# Refining a nanobody against ribosomal protein uS10

The target is uS10, a protein of the small ribosomal subunit, and the binder is a nanobody of 116 residues.

Target sequence: MPKIRIKLRGFDHKTLDASAQKIVEAARRSGAQVSGPIPLPTRVRRFTVIRGPFKHKDSREHFELRTHNRLVDIINPNRKTIEQLMTLDLPTGVEIEIKTVGGGR

Starting nanobody: EVKLVESGGGLVQPGGSLRLSCAASGSFSIFLEMGWYRQTPGKQRDLVADITIDGRTNYGDSVKGRFTISRDNTKNTVYLQMNSLKPEDTAVYYCYGVGIGNIAYWGQGTQVTVSS

Predicted starting complex, target first:
């Protein structure tokens, strides 16, 4: 079966989940089968920044940058599916990666 | 930043063949649709061919039977095999790709000239 795999990444999980749901709804309206959205592991990056001109131990700040991930698979997409996905209105701050699975031609 | 880079254009005799390639760089994501438009001076861009992520194709009437579009999703590349070229095929050929959310990317164009 042809399958389109869509990975969504973003820093704001609410925006990410809303975007994933829009993709799911568009694909379902076209008659395609949908699996997901599935949460994937969150990537956490940690940084230490020294505040101000004095490099005191107590002036250090620690920051976390959390990258959330969601996976949506669309099974047996048709031309309507492709067209509806292309016309979606998605917010900024959501990174989308599309791959084909199981045939990919 | 995503860039589309065309190659394979040039000068060719009538009846000859050319193969255009267009590779997307700067993205790990493939496009839902890729394709080619062409433009002759003083005219609007005309659809030449398009191909969806799952391999469904569409051709402009003037190129059916002579041109073949294909894509390699592992290389994020679209190809246009142009056979039986005619002088009226002379144009700048533009590659394009469309992702989710109505975002289209265009290449810079490659010149194809068919003349004796």
């Amino acid at each position: 079966m042809p399958k389109i795999r869509i990975k969504l990444r973003g820093f704001d999980h609410k925006t990410l989940d809303a975007s994933a749901q829009k993709i799911v709804e568009a694909a379902r309206r076209s008659g395609a089968q949908v699996s997901g959205p599935i949460p994937l592991p969150t990537r956490v990056r940690r940084f230490t920044v020294i505040r101000g001109p004095f490099k005191h131990k107590d002036s250090r700040e620690h920051f976390e940058l959390r990258t959330h991930n969601r996976l949506v698979d669309i099974i047996n997409p048709n031309r309507k599916t492709i067209e509806q996905l292309m016309t979606l209105d998605l917010p900024t701050g959501v990174e989308i990666e599309i791959k084909t699975v199981g045939g990919g031609r | 930043e995503v860039k589309l880079v065309e190659s394979g254009g040039g000068l060719v005799q009538p009846g000859g063949s050319l193969r255009l390639s267009c590779a997307a760089s700067g993205s790990f994501s493939i496009f839902l649709e890729m394709g080619w438009y062409r433009q002759t001076p003083g005219k609007q861009r005309d659809l030449v061919a398009d191909i969806t992520i799952d391999g469904r194709t569409n051709y402009g009437d003037s190129v059916k039977g002579r041109f073949t579009i294909s894509r390699d999703n592992t290389k994020n590349t679209v190809y246009l095999q142009m056979n039986s070229l005619k002088p009226e095929d002379t144009a700048v050929y533009y590659c394009y790709g469309v992702g989710i959310g109505n975002i289209a990317y265009w290449g810079q164009g490659t010149q194809v000239t068919v003349s004796s």

Every structure and binding effect described here is computed, not measured. Residues are numbered sequentially along each chain, without an antibody numbering scheme.

The starting design sits across a helix and the neighbouring strands of the target. In CDR1, Ser29 and Ile30 follow the target strand around Ile98, while Leu32 and Glu33 rest on the helix at Met86. CDR2 reaches target Ile4, Asn78, Ile82 and Thr100. In CDR3, Ile100 nestles among target Ile6, Leu85, Leu90, Ile96 and Ile98, and Gly101 and Asn102 form backbone hydrogen bonds with the helix. This design is the first lead.

## The strand edge and the end of the helix

Round 1 makes the CDR1 replacement I30Q, which is predicted to improve recognition of the target. Ile30 packs against target Ile98 and Lys99. Gln30 gives up the packing on Ile98 but keeps the backbone hydrogen bond to it, and adds hydrogen bonds to the side chain and backbone of target Thr100. A long side chain with a polar tip seems to suit this edge, and the variant becomes the current lead.

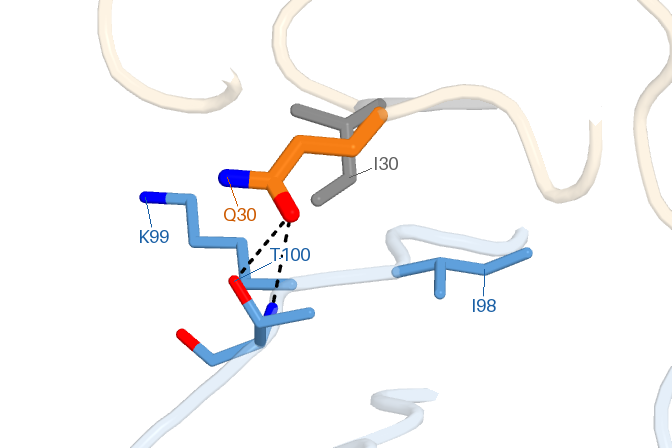
I30Q beside target Ile98, Lys99 and Thr100, with the old side chain in gray, the new one in orange and target residues in blue. Dashes in these pictures mark polar contacts in a single prediction; the text goes by what most predictions agree on, which may be fewer bonds.

Round 2 combines S29M and N102M, which in silico should sharply lower affinity. In the lead, Ser29 hydrogen-bonds to the backbone of target Ile98, and Asn102 pairs its backbone with target Met86. The variant cannot be placed reliably on the target, so neither methionine can be singled out.

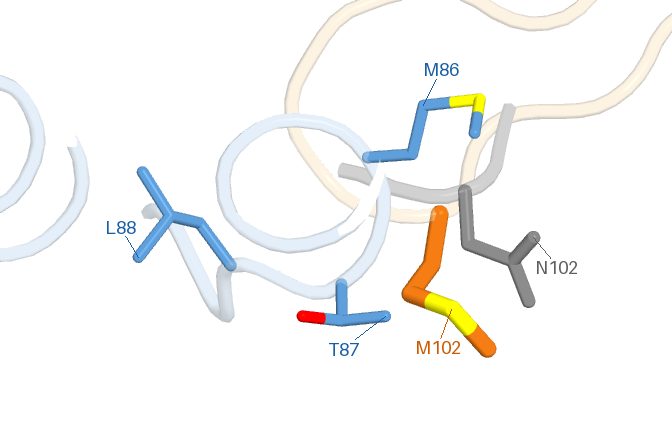
N102M near target Met86, Thr87 and Leu88.

## CDR2 and the loop at target Arg79

Round 3 introduces R56S, N58K and I103V, and the nanobody is predicted to bind more strongly than the current lead. Arg56 lies along target Pro77, Asn78 and Arg79, whereas the small Ser56 hydrogen-bonds to Arg79. Lys58, at a previously idle position, packs against Arg79 despite their like charges, and Val103 stays out of contact, as Ile103 does.

The binder's Glu33 and Asp50 also gain salt bridges to Arg79. Removing a bulky positive side chain may let this arginine settle among them, though the replacements are not separated here. All three are carried forward.

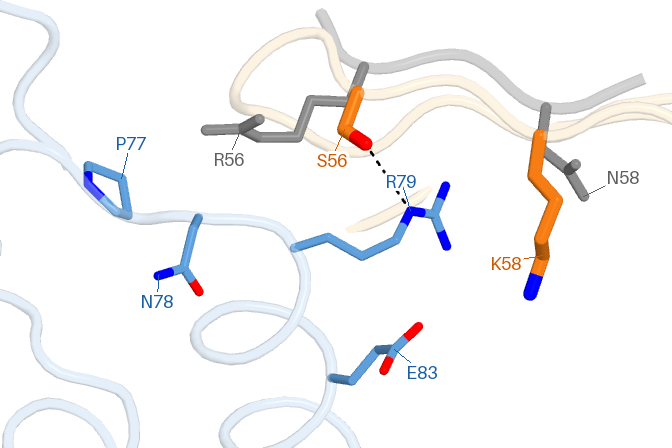
R56S and N58K beside target Pro77, Asn78, Arg79 and Glu83.

## CDR1 at target Glu97 and Ile98

Round 4 tests S29K, and predicted binding is worse than that of the current lead. Ser29 packs on target Glu97 while bonding to the backbone of Ile98. Lysine might seem a natural partner for the glutamate, but it only grazes target Ile96 and Ile98, and the binder's Gln30 loses its bond to the Thr100 side chain. A short hydroxyl probably fits better this close to the strand.

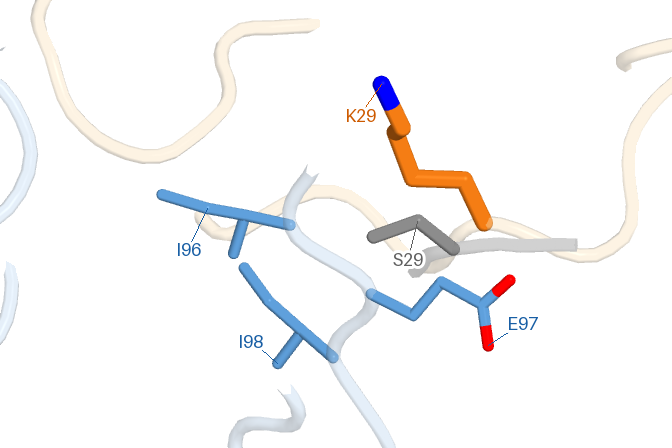
S29K beside target Ile96, Glu97 and Ile98.

Round 5 pairs S29F with K58N, and recognition is expected to deteriorate greatly. Phenylalanine cannot supply the hydrogen bond of Ser29, and the reversion removes the lysine that leans on target Arg79. No dependable pose emerges to show which matters more.

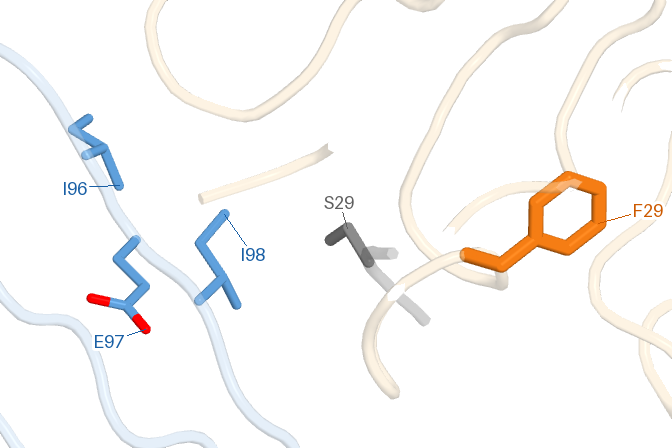
S29F near target Ile96, Glu97 and Ile98.

Round 6 brings S29D, T52F and V98I, which in silico should lower affinity substantially. Asp29 holds no lasting contact, perhaps because target Glu97 repels it. Phe52 keeps the threonine's packing on target Ile82 and adds Arg79, but the binder's Glu33 loses its salt bridge to that arginine. The new isoleucine touches target Met86 just as Val98 does. The loss cannot be assigned to one replacement.

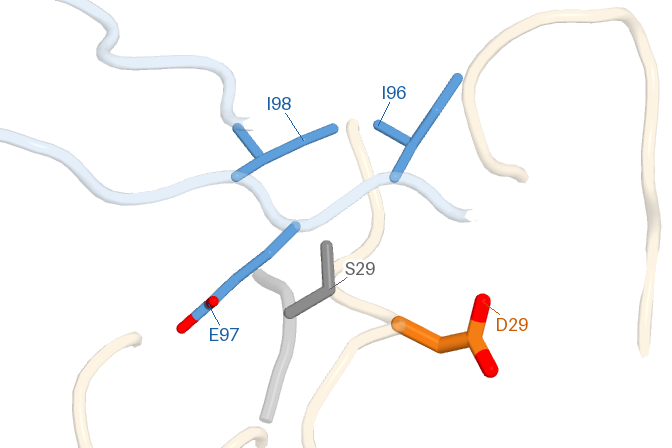
S29D beside target Ile96, Glu97 and Ile98.

## The rim of the interface

Round 7 makes D54N in CDR2, and the nanobody probably binds much like the current lead, according to the prediction. Asp54 only brushes the target loop around Pro77. Asn54 bonds to the backbone of Pro77, but the binder's Lys58 slips off target Arg79 and its Ile100 trades hydrophobic partners. Gains and losses may cancel, and Asp54 stays.

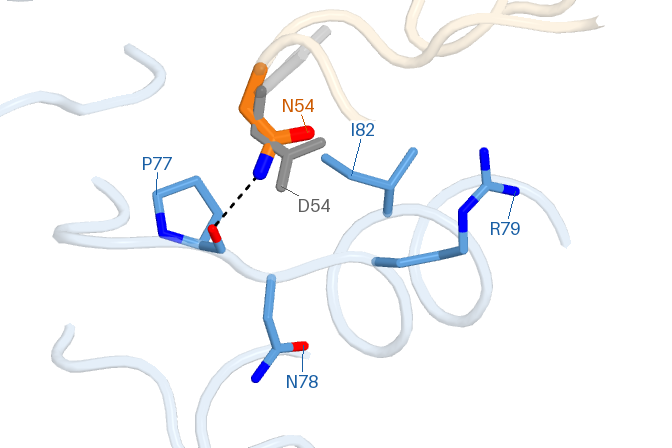
D54N beside target Pro77, Asn78, Arg79 and Ile82.

Round 8 tries F28I in CDR1, and modelled binding is on par with the current lead. Phe28 skims the target strand, while Ile28 packs on Glu97. A hydrocarbon resting on a charged residue probably earns little, and the lead keeps Phe28.

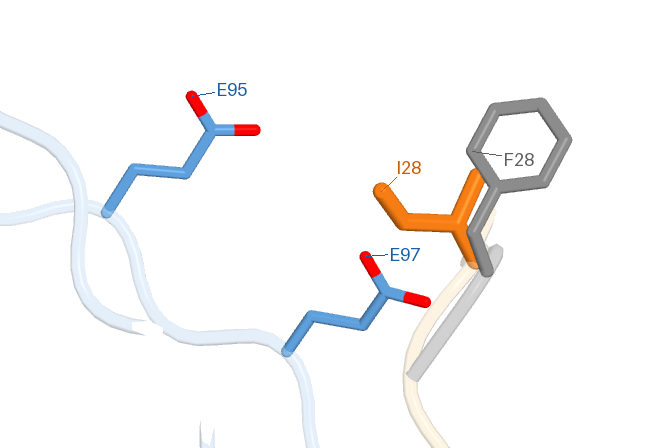
F28I near target Glu95 and Glu97.

## The CDR loops across the strand and helix

Round 9 combines S29H and Q30N, and recognition is predicted to deteriorate. His29 bonds to the backbone of target Ile96 instead of Ile98. The shorter Asn30 packs on target Ile98 but lacks the glutamine's bonds to Ile98 and Thr100. The salt bridges to target Arg79 vanish too, suggesting that a change along the strand can shift the whole nanobody.

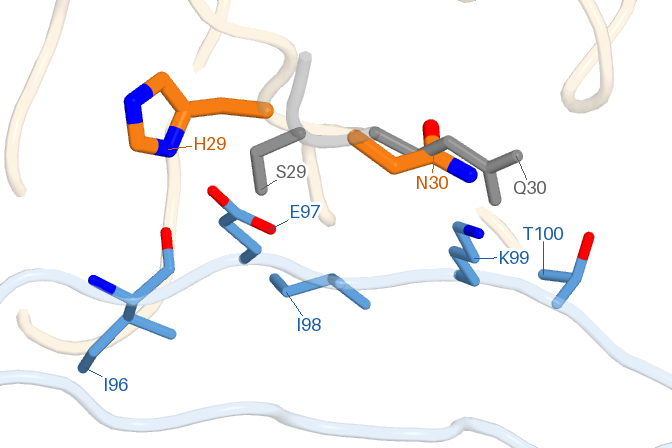
S29H and Q30N along the target strand from Ile96 to Thr100.

Round 10 introduces I53L, D54N and G101Y, which in silico should greatly reduce affinity. Leu53 keeps the isoleucine's contacts with target Ile4 and Thr100 but loses Ile82. Asn54 again bonds to target Pro77. Tyr101 reaches target Leu90, Val94 and Ile96, but forfeits the glycine's backbone bonds to Leu85 and Met86. Since D54N alone is neutral, suspicion falls on the other two replacements.

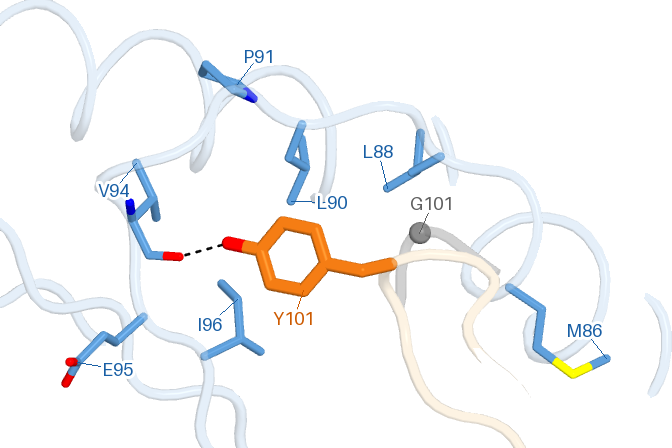
G101Y among target Met86, Leu90, Val94 and Ile96.

Round 11 makes Q30I, T52L and S56R, and the nanobody is probably a weaker binder than the current lead in the model. Ile30 gives up the hydrogen bonds to target Thr100, and Leu52 adds packing on target Arg79 to that on Ile82. Arg56 turns to target Asn78, and both the serine's bonds and the salt bridges to Arg79 disappear. The two reversions thus undo the polar contacts gained earlier, a plausible reason for the decline.

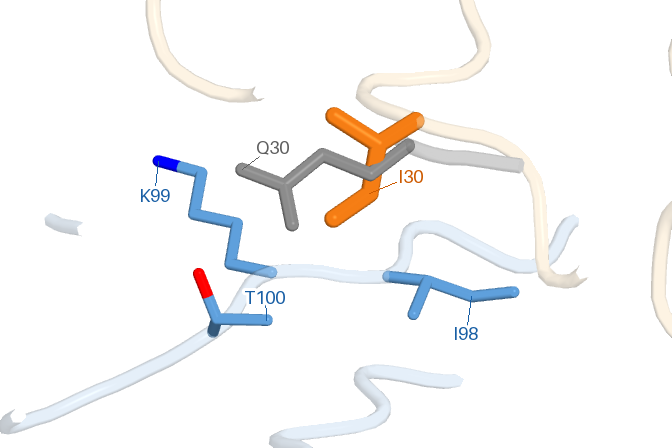
Q30I beside target Ile98, Lys99 and Thr100.

Round 12 combines F28D, L32V and D50W, and computed binding is far worse than that of the current lead. Asp28 is as peripheral as Phe28. The shorter Val32 still touches target Ile82 and Met86 but no longer reaches Leu85 or Ile98. Trp50 packs on target Arg79 where Asp50 forms a salt bridge, and the binder's Ser56 loses its bonds to that arginine. Either disturbed patch could account for the drop.

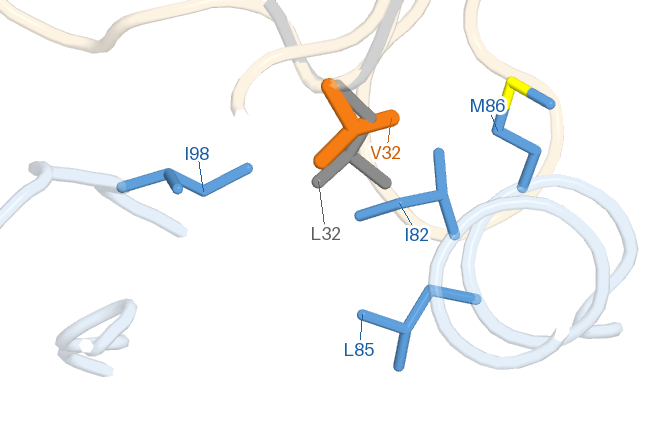
L32V facing target Ile82, Leu85, Met86 and Ile98.

## CDR1 along the strand

Round 13 tests S29F alone, and recognition is expected to deteriorate severely. Once more the variant has no trustworthy pose. This replacement is therefore enough to explain round 5, probably because a rigid ring cannot fit where the serine bonds to target Ile98.

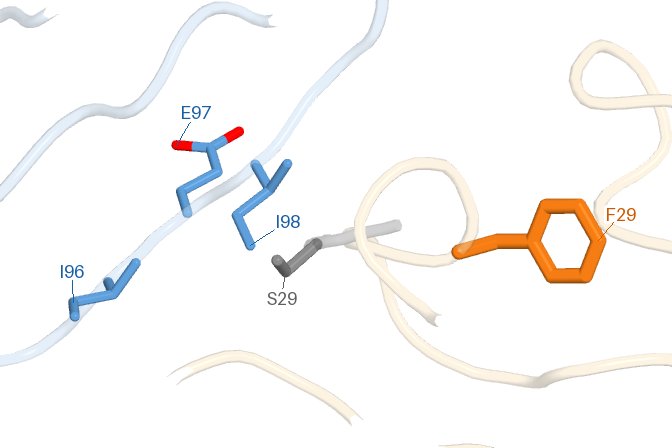
S29F laid onto the earlier design's pose, beside target Ile96, Glu97 and Ile98.

Round 14 makes F28Y, which in silico should leave affinity about the same. Like the phenylalanine, Tyr28 only skims target Glu97, Ile98 and Lys99, and its hydroxyl finds no steady partner. The lead is unchanged.

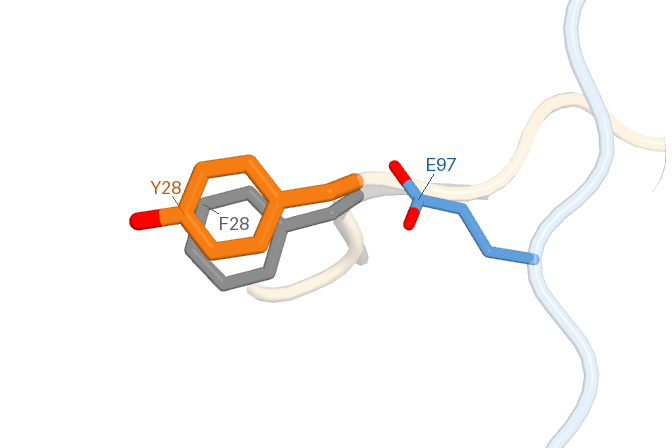
F28Y near target Glu97.

## Target Arg79 and the face of the helix

Round 15 tries S56L, and the nanobody is predicted to be a weaker binder than the current lead. Leu56 still packs on target Arg79 but loses the serine's hydrogen bonds to it, and the binder's Ile53 leaves target Ile82. Position 56 appears to need a small polar residue, and simply being uncharged is not enough.

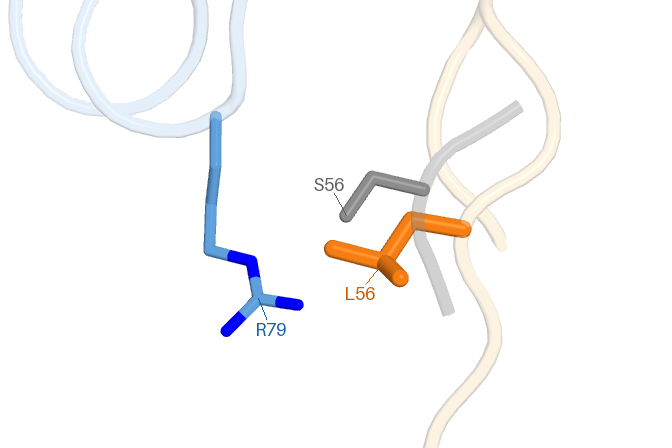
S56L beside target Arg79.

Round 16 pairs I53V with G101L, and predicted binding falls far below that of the current lead. Val53 keeps target Ile4 and Thr100 but loses Ile82. Leu101 packs on target Leu90 at the cost of the backbone bonds to Leu85 and Met86. As in round 10, a side chain at position 101 may push CDR3 off the helix, though position 53 changes both times.

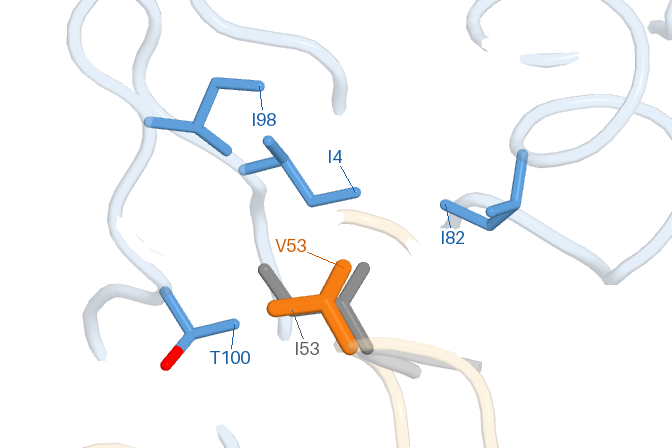
I53V among target Ile4, Ile82, Ile98 and Thr100.

Round 17 introduces E33M and V98S, and recognition is predicted to improve. Met33 gives up the glutamate's salt bridge to target Arg79 but keeps packing on Met86, which Ser98 also touches, as Val98 does. The binder's Asp54 gains contact with target Pro77, and its Asn102 now packs on target Thr87 and bonds to the backbone of Leu88, while its Ile53 loses target Ile82. Methionine may suit the nonpolar Met86, and serine may leave CDR3 room to settle, but their contributions are not separated. Both are kept.

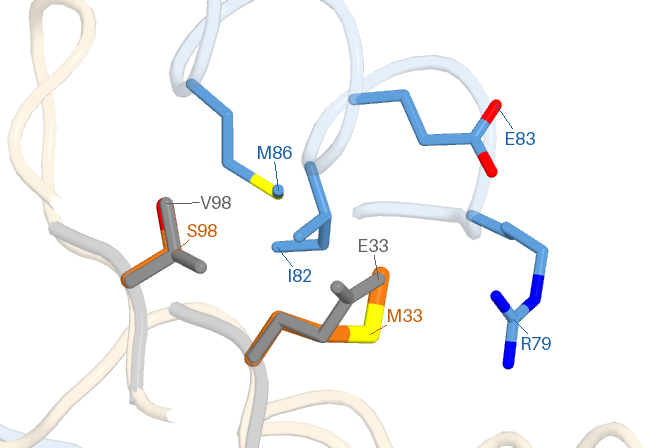
E33M and V98S facing target Arg79, Ile82, Glu83 and Met86.

## What the target wants from a binder

The best design carries I30Q, E33M, R56S, N58K, V98S and I103V. It has a confidently modelled interface and is predicted to bind far better than the start.

Final nanobody: EVKLVESGGGLVQPGGSLRLSCAASGSFSQFLMMGWYRQTPGKQRDLVADITIDGSTKYGDSVKGRFTISRDNTKNTVYLQMNSLKPEDTAVYYCYGSGIGNVAYWGQGTQVTVSS

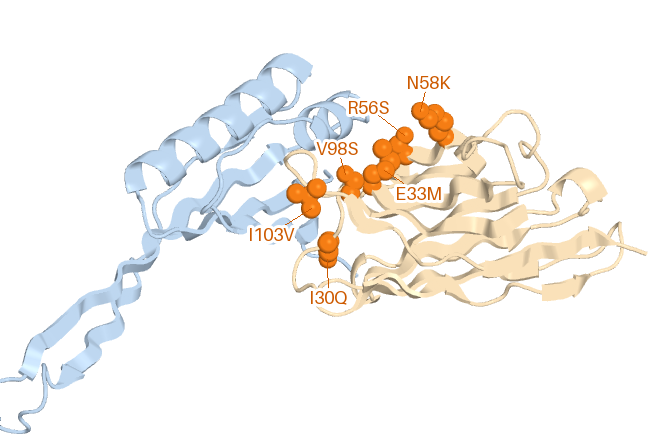
The final complex, with the target in pale blue, the binder in pale orange and side chains that differ from the start as orange spheres.

The predictions favor a hydrophobic centre with polar contacts at its edges. The binder's Leu32 and Met33 cover the helix around target Met86, Ile53 meets target Ile4, and Ile100 fills the patch formed by target Ile6, Leu90, Ile96 and Ile98. Along the strand, they favor a small serine at binder position 29 for the backbone of target Ile98, and a glutamine at 30 that reaches target Thr100. Target Arg79 is best served by a small hydrogen-bonding residue at binder position 56 and an acid at 50, while the salt bridge from position 33 appears dispensable.

Bulky or charged residues at binder position 29 and leucine or arginine at 56 are best avoided. Shortening Leu32 or adding a side chain at Gly101 also looks risky, although that evidence comes only from combined replacements. The conservative or hydrophobic swaps tried alone at rim positions 28 and 54 make little predicted difference.